Designing an antibody against a thioredoxin domain

How can antibody loops grip a surface that mixes oily side chains with charges and exposed backbone? They must bury the nonpolar parts while leaving polar groups with partners, either protein or water. The target here is a thioredoxin domain-containing protein from candidate-phyla bacteria, and the binder is an antibody Fv.

Target: MKIIKIGAKWCPGCIVMKPRWKEIEEKDTALKTVYYDFDENKKEIQEYVKKGSNLPVFIFIGEDGKELERLQGEVTAEILLGLIKKYKNK

Starting design: VH: EVQLVESGGGLVQPGGSLRLSCAASGFTLRVYTMHWVRQSPGKGLEWVARILVVKDYKRYADSVKGRFTISADTSKNTAYLQMNSLRAEDTAIYYCSRDYSKSDFALGYWGQGTLVTVSS VL: DIQMTQSPILLSASVGDRVTITCRASQDIYLGVAWYQQRTNGSPRLLIYSDSNLQSGVPSRFSGSRSGTDFTLTISSLQPEDIADYYCQQSTSKSVTFGAGTKVEIK

Structure prediction before any mutation:
């Protein structure tokens, strides 16, 4: 499983989520995450961001490349950890 | 409950200066974007400026760049708009607004506005 | 900058009518569009965020949608309390843009 994180420098929710992700990733070094900037990574934004979205966006992608789930906006570390556990072997 | 109260509007001559205040309650400014939006009499809404407070990240409409400065004082839980070199076309009701809790890109909370009149 | 061209400027309709207000963006936009109501002598009020999500406390007769660069606000059955000005709004990293507004009145 891989997680795509999408944010922007001018996005309040993205600033709030940054330390939450830092703590999660430091405790789970096997977790695969990729970050794209909404303004700097235009091709990736077109691929992964649906029109009408809020930021940040977090997309859980299975080993087969299919989207398992996505979140938008601020989410608690408890929700993130719950989804990481749910999709751990997918 | 979120409340925003603007103050500091009034009558000023062209070329003059005025400072608007937006006193916030029910939340702390730090991780929010605060906006100023103005409305000329009988006209629509025009965005003026925003500040992402924790980063001091500021943006301005082209019509006010170089003349207006947005700022915030987290110790007073207050945002400000310093308006210099005022022109007749700056006459408007000035609203402060905060981003919406479910969408950073919507203006979810609004004050009652403060009137600025620029007239000789 | 992205322009939001709002139409109509004035909308006259009867109580119970379905009314539609349109904003057209000058280019593709990815982030959600918001809609605001402003009654006479009132402050703007958020109705719709992220194209189609209703703000808490907004009557279900209001709805929003996106089709390409066209964004619509619909009132399924116009009520007397819906007399107001309506605005669309979008944001980018550099600026915020409102449509010019639509005045809704009862004929």

Binder residues carry H: (heavy chain) or L: (light chain), and unprefixed residues belong to the target. Numbering is sequential along each chain. Every structure and every gain or loss of binding is computed, not measured.

The site includes the loop residues W10, F38 and K51 through L55, and the helical residues P12, I15 and V16. Each trial alters the baseline, the best design so far, which is initially the starting design.

Trial 1. Give a verdict on L:Y30→R/L:L31→M/L:S91→G: tighter, looser or the same binding? Prediction: much looser. The variant has no reliable pose. In the baseline, L:Y30 lies against F38, Q46 and K51, L:L31 against W10, F38 and L55, and L:S91 against W10. Arginine near K51 may be repelled, but the three changes cannot be judged separately.

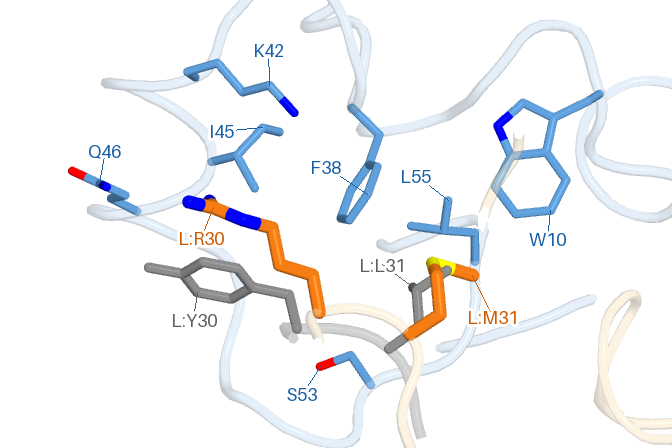
L:Y30→R/L:L31→M overlaid on the baseline pose near W10, F38 and L55, with old side chains gray, new ones orange and target residues blue. Here and below, any dashes link polar atoms that lie close in one sampled model; the discussion ignores those that don't recur across predictions.

Trial 2. Could H:K102→R/L:S91→Q/L:T92→D give a tighter hold? Prediction: yes, and this becomes the baseline. H:R102 keeps the backbone hydrogen bond to N54, L:Q91 still rests on W10, and L:D92 only grazes that ring, as threonine did. These similar contacts neither explain the gain nor single out one change.

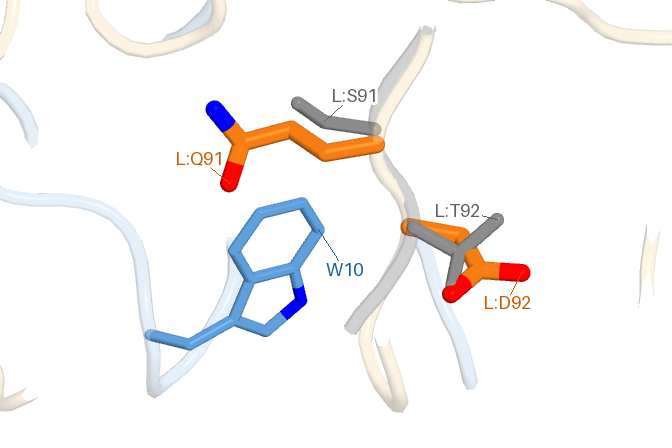
L:S91→Q/L:T92→D beside W10.

Trial 3. Does H:S103→T/L:L31→D/L:S50→A outperform the baseline? Prediction: no, it falls far short. No credible complex emerges. Both serines only skim the target around N54, whereas L:L31 sits among W10, F38 and L55. A carboxylate in that oily patch is the likeliest cause, though it is not tested alone.

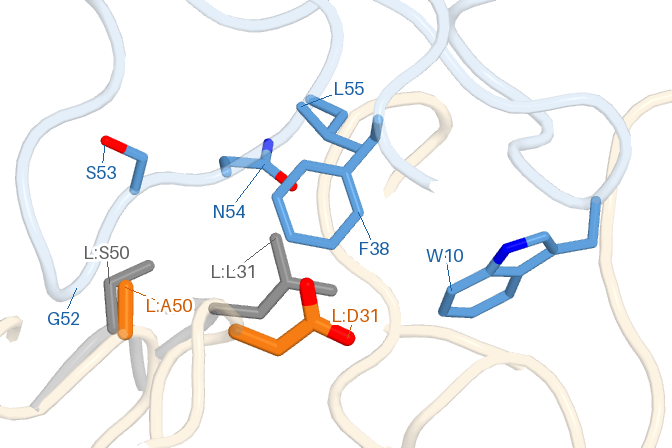
L:L31→D/L:S50→A overlaid on the baseline pose near W10, F38, N54 and L55.

Trial 4. Is L:Q91→I likely to hurt the interaction? Prediction: yes, it likely does. Isoleucine in this CDR-L3 position still touches W10, while H:Y57 shifts from K9 to W10. Its branched shape may fit less well than flexible glutamine.

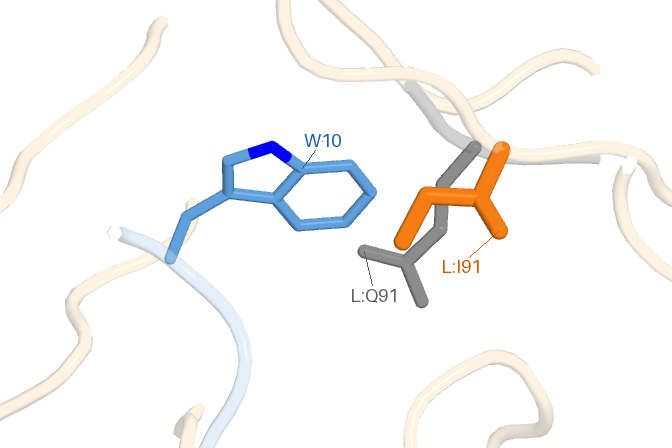
L:Q91→I beside W10.

Trial 5. What would you expect L:L31→F to do to binding? Prediction: weaken it greatly. Phenylalanine still reaches W10, F38 and L55, but L:Y30 loses Q46 and L:Q91 loses W10. The larger ring in CDR-L1 seems to push its neighbours off the target.

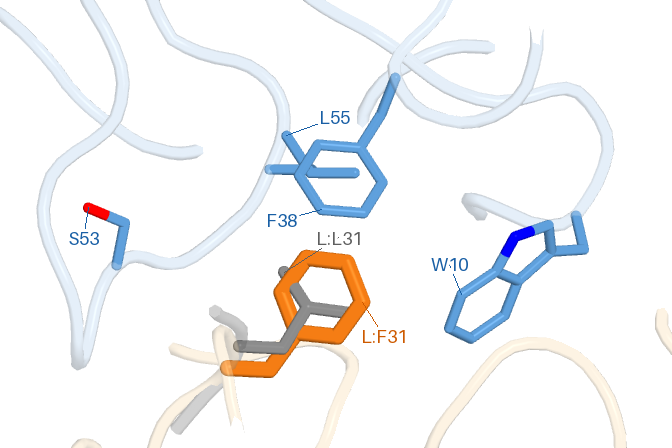
L:L31→F among W10, F38, S53 and L55.

Trial 6. Is binding tighter, looser or the same with H:L52→E/L:L31→Q/L:D51→E? Prediction: much looser. The model cannot place the binder with confidence. H:L52 normally covers W10, P12 and I15, so two leucines in nonpolar surroundings turn polar together. That probably matters more than lengthening L:D51, which hardly reaches K51 and G52.

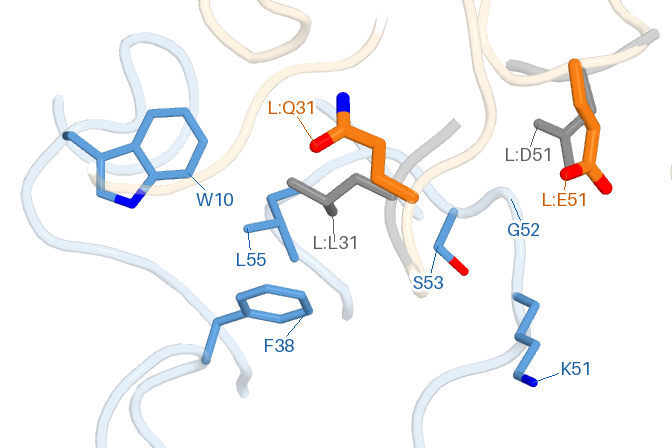
L:L31→Q/L:D51→E overlaid on the baseline pose near W10, F38, K51 and G52.

Trial 7. Could L:Q91→S tighten the hold? Prediction: no, it loosens sharply. The pose becomes uncertain, although serine touches W10 in the starting design. This suggests that glutamine matters once H:R102 and L:D92 are present.

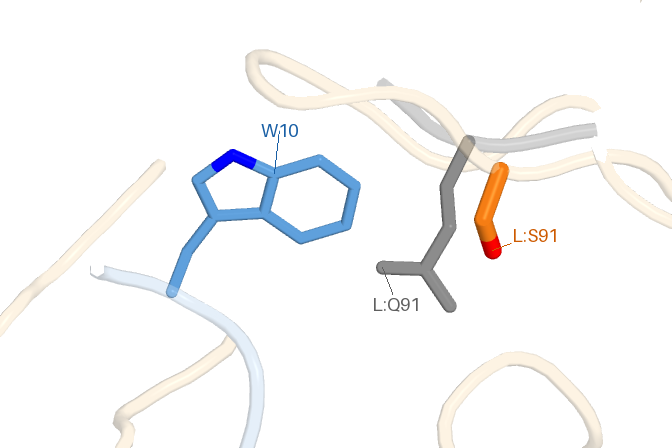
L:Q91→S beside W10.

Trial 8. Does H:L52→F/L:L31→A/L:S50→N bind better than the baseline? Prediction: no, far worse. No dependable pose remains. One leucine at W10 grows, the other shrinks, and a marginal serine near G52 and N54 gains an amide. Crowding and a cavity are both plausible, but neither is isolated.

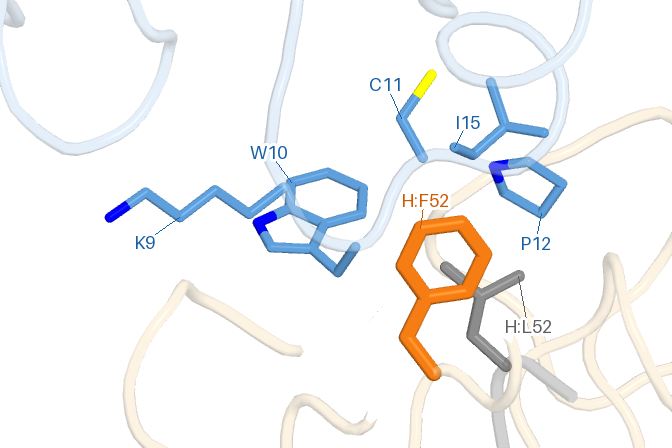
H:L52→F near W10, P12 and I15.

Trial 9. Would H:L52→F alone hurt the interaction? Prediction: yes, badly. This CDR-H2 residue keeps P12 and I15 but trades W10 for C11. The flat ring apparently cannot follow the surface that leucine spans.

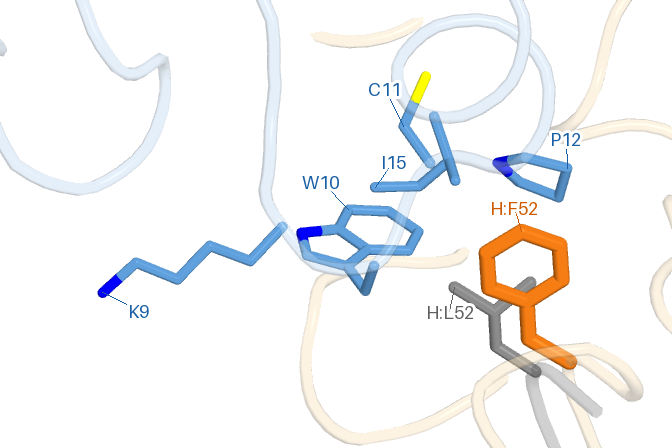
H:L52→F with W10, C11, P12 and I15.

Trial 10. What should L:Q91→V do to binding, if anything? Prediction: weaken it greatly. Glutamine's contact with W10 gives way to an unresolved pose. With isoleucine and serine also losing, the position seems to prefer glutamine's reach, its amide or both.

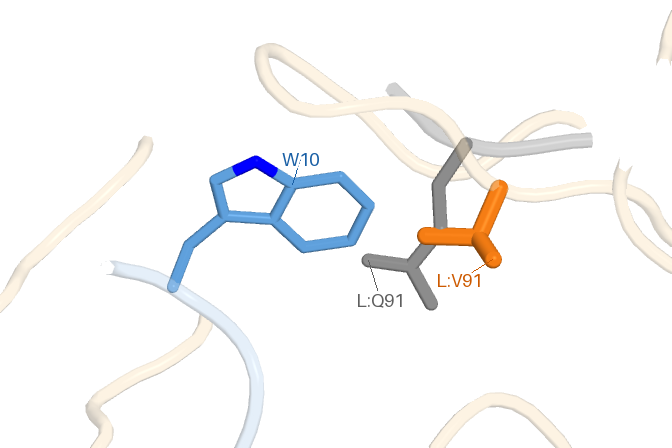
L:Q91→V beside W10.

Trial 11. Give a verdict on L:L31→I: tighter, looser or the same? Prediction: much looser. Isoleucine retains F38 and L55 but loses W10. Because it is leucine's isomer, the loss points to shape more than to size or oiliness.

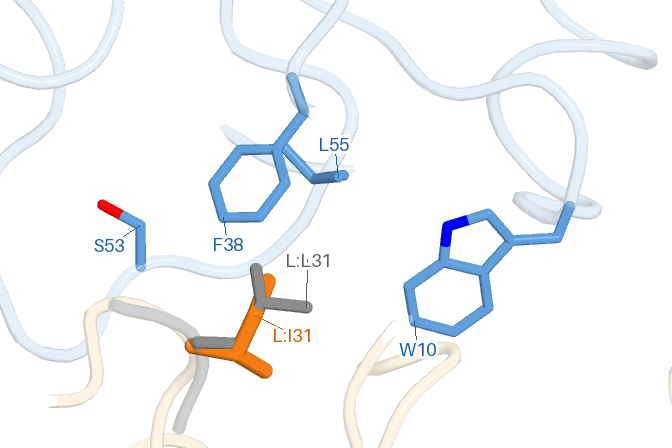
L:L31→I with W10, F38, S53 and L55.

Trial 12. Could H:Y32→F/H:R102→S/L:L31→E give a firmer grip? Prediction: no, a far weaker one. No trustworthy pose is found. H:Y32 only brushes P12, and H:R102 bonds to N54 through backbone that serine also has. Charge among W10, F38 and L55 is again the main suspect, though the other changes may contribute.

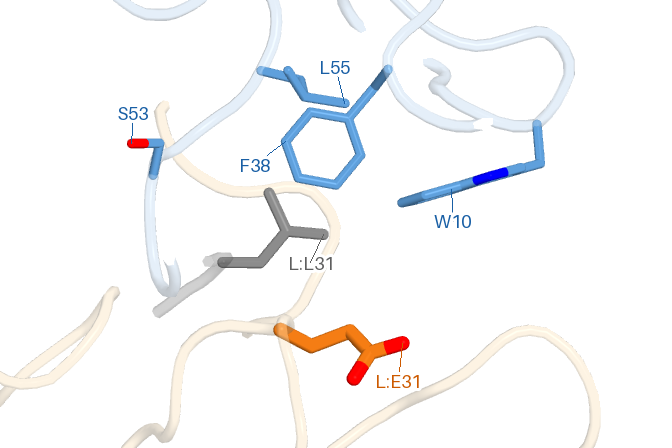
L:L31→E near W10, F38, S53 and L55.

Trial 13. Does L:L31→T outperform the baseline? Prediction: no, it underperforms. Threonine keeps W10 and F38 but misses L55. Elsewhere, H:S103 gains a hydrogen bond to N54, but H:D104 and H:F105 lose contacts there, L:Y30 leaves V49, and H:K55 nears the like-charged K18. The shorter side chain seems to underfill the patch, though the contacts do not clearly explain why it costs less than isoleucine.

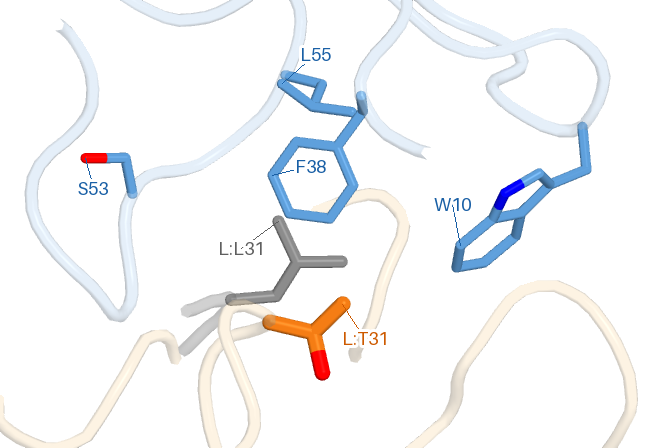
L:L31→T with W10, F38, S53 and L55.

Trial 14. Is H:L52→P likely to harm binding? Prediction: yes, severely. The complex can no longer be modelled reliably. Proline probably lacks leucine's reach across W10, P12 and I15, and may also distort the loop.

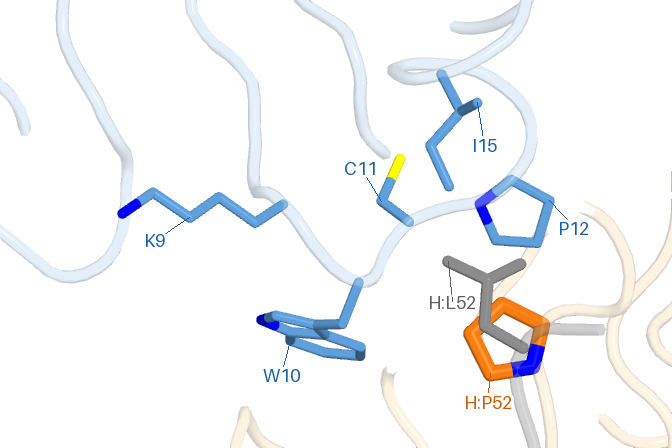
H:L52→P near W10, P12 and I15.

Trial 15. What would you expect H:S103→F to do to binding? Prediction: strengthen it, making this the baseline. Serine scarcely meets N54, whereas phenylalanine nestles against G13, V16, M17, P56, G73 and E74, probably burying surface that CDR-H3 had left unused. H:V31 moves from V16 to P12 and I15. H:R102 gives up its bond to N54 and gains a contact with P12, which H:D104 leaves.

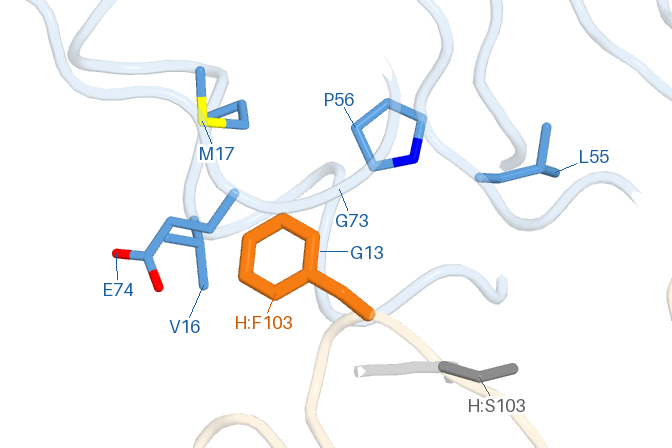
H:S103→F among G13, V16, M17, P56, G73 and E74.

Trial 16. Is binding tighter, looser or the same with H:L52→S? Prediction: much looser. No convincing pose survives. A small polar side chain presumably leaves W10, P12 and I15 uncovered, and H:F103 does not compensate.

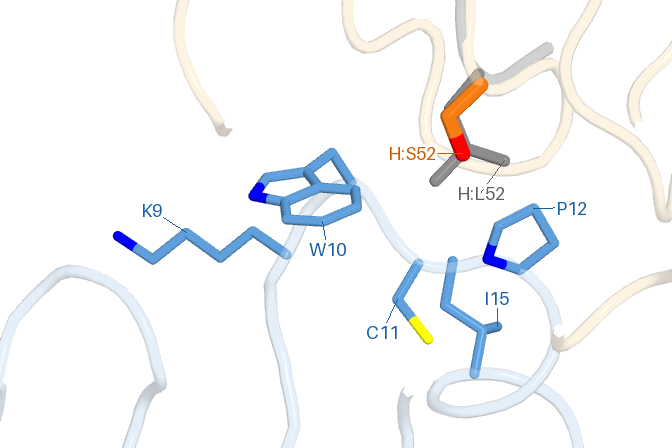
H:L52→S near W10, P12 and I15.

Trial 17. Could H:D104→N give a tighter hold? Prediction: yes, and it becomes the baseline. Asparagine touches and hydrogen-bonds to N54 just as aspartate does. H:R102 now forms a salt bridge with E74, and H:F103 gains N54 while losing G13. H:V31 lets go of I15, and H:R50 of W10. Removing a negative charge may ease the loop's approach to acidic E74 while preserving the hydrogen bond.

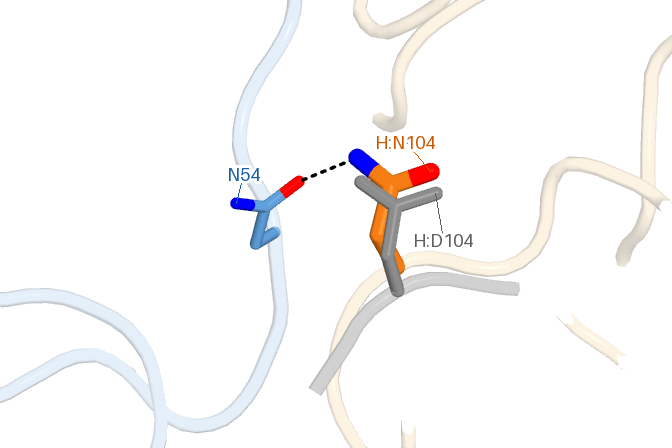
H:D104→N beside N54.

The best design overall carries H:K102→R/H:S103→F/H:D104→N/L:S91→Q/L:T92→D. It has a confidently modelled interface and is predicted to bind far better than the start.

Final design: VH: EVQLVESGGGLVQPGGSLRLSCAASGFTLRVYTMHWVRQSPGKGLEWVARILVVKDYKRYADSVKGRFTISADTSKNTAYLQMNSLRAEDTAIYYCSRDYSRFNFALGYWGQGTLVTVSS VL: DIQMTQSPILLSASVGDRVTITCRASQDIYLGVAWYQQRTNGSPRLLIYSDSNLQSGVPSRFSGSRSGTDFTLTISSLQPEDIADYYCQQQDSKSVTFGAGTKVEIK

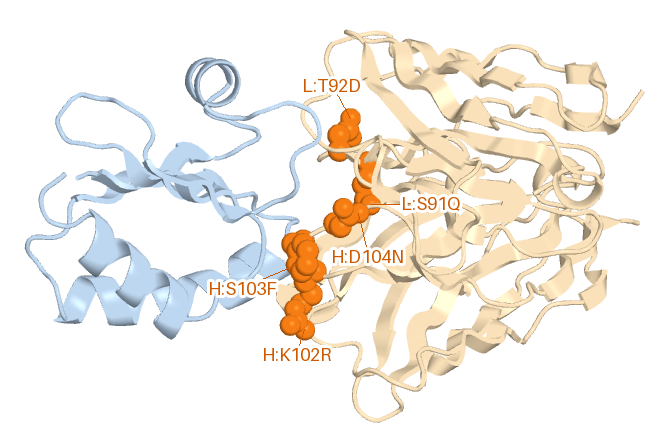
The final complex, with the target pale blue, the binder pale orange and side chains that differ from the start as orange spheres.

The predictions favor nonpolar side chains of closely fitting shape around W10. Leucine suits both L:31, against W10, F38 and L55, and H:52, against W10, P12 and I15. Glutamine is preferred at L:91. H:F105 also covers W10 and L55, though it is never varied.

Along K51 to S53, the model retains a salt bridge from L:D28 and backbone hydrogen bonds from L:Y30 and L:G32. In CDR-H3 it favors arginine at H:102 to pair with E74, a neutral amide at H:104 for N54, and an aromatic ring at H:103. The contacts of H:F103 shift between models, ending at N54 and G73 with a backbone hydrogen bond to L55.

The predictions argue against replacing either leucine, even with another hydrophobic residue, against small or β-branched side chains at L:91, and against keeping a negative charge at H:104.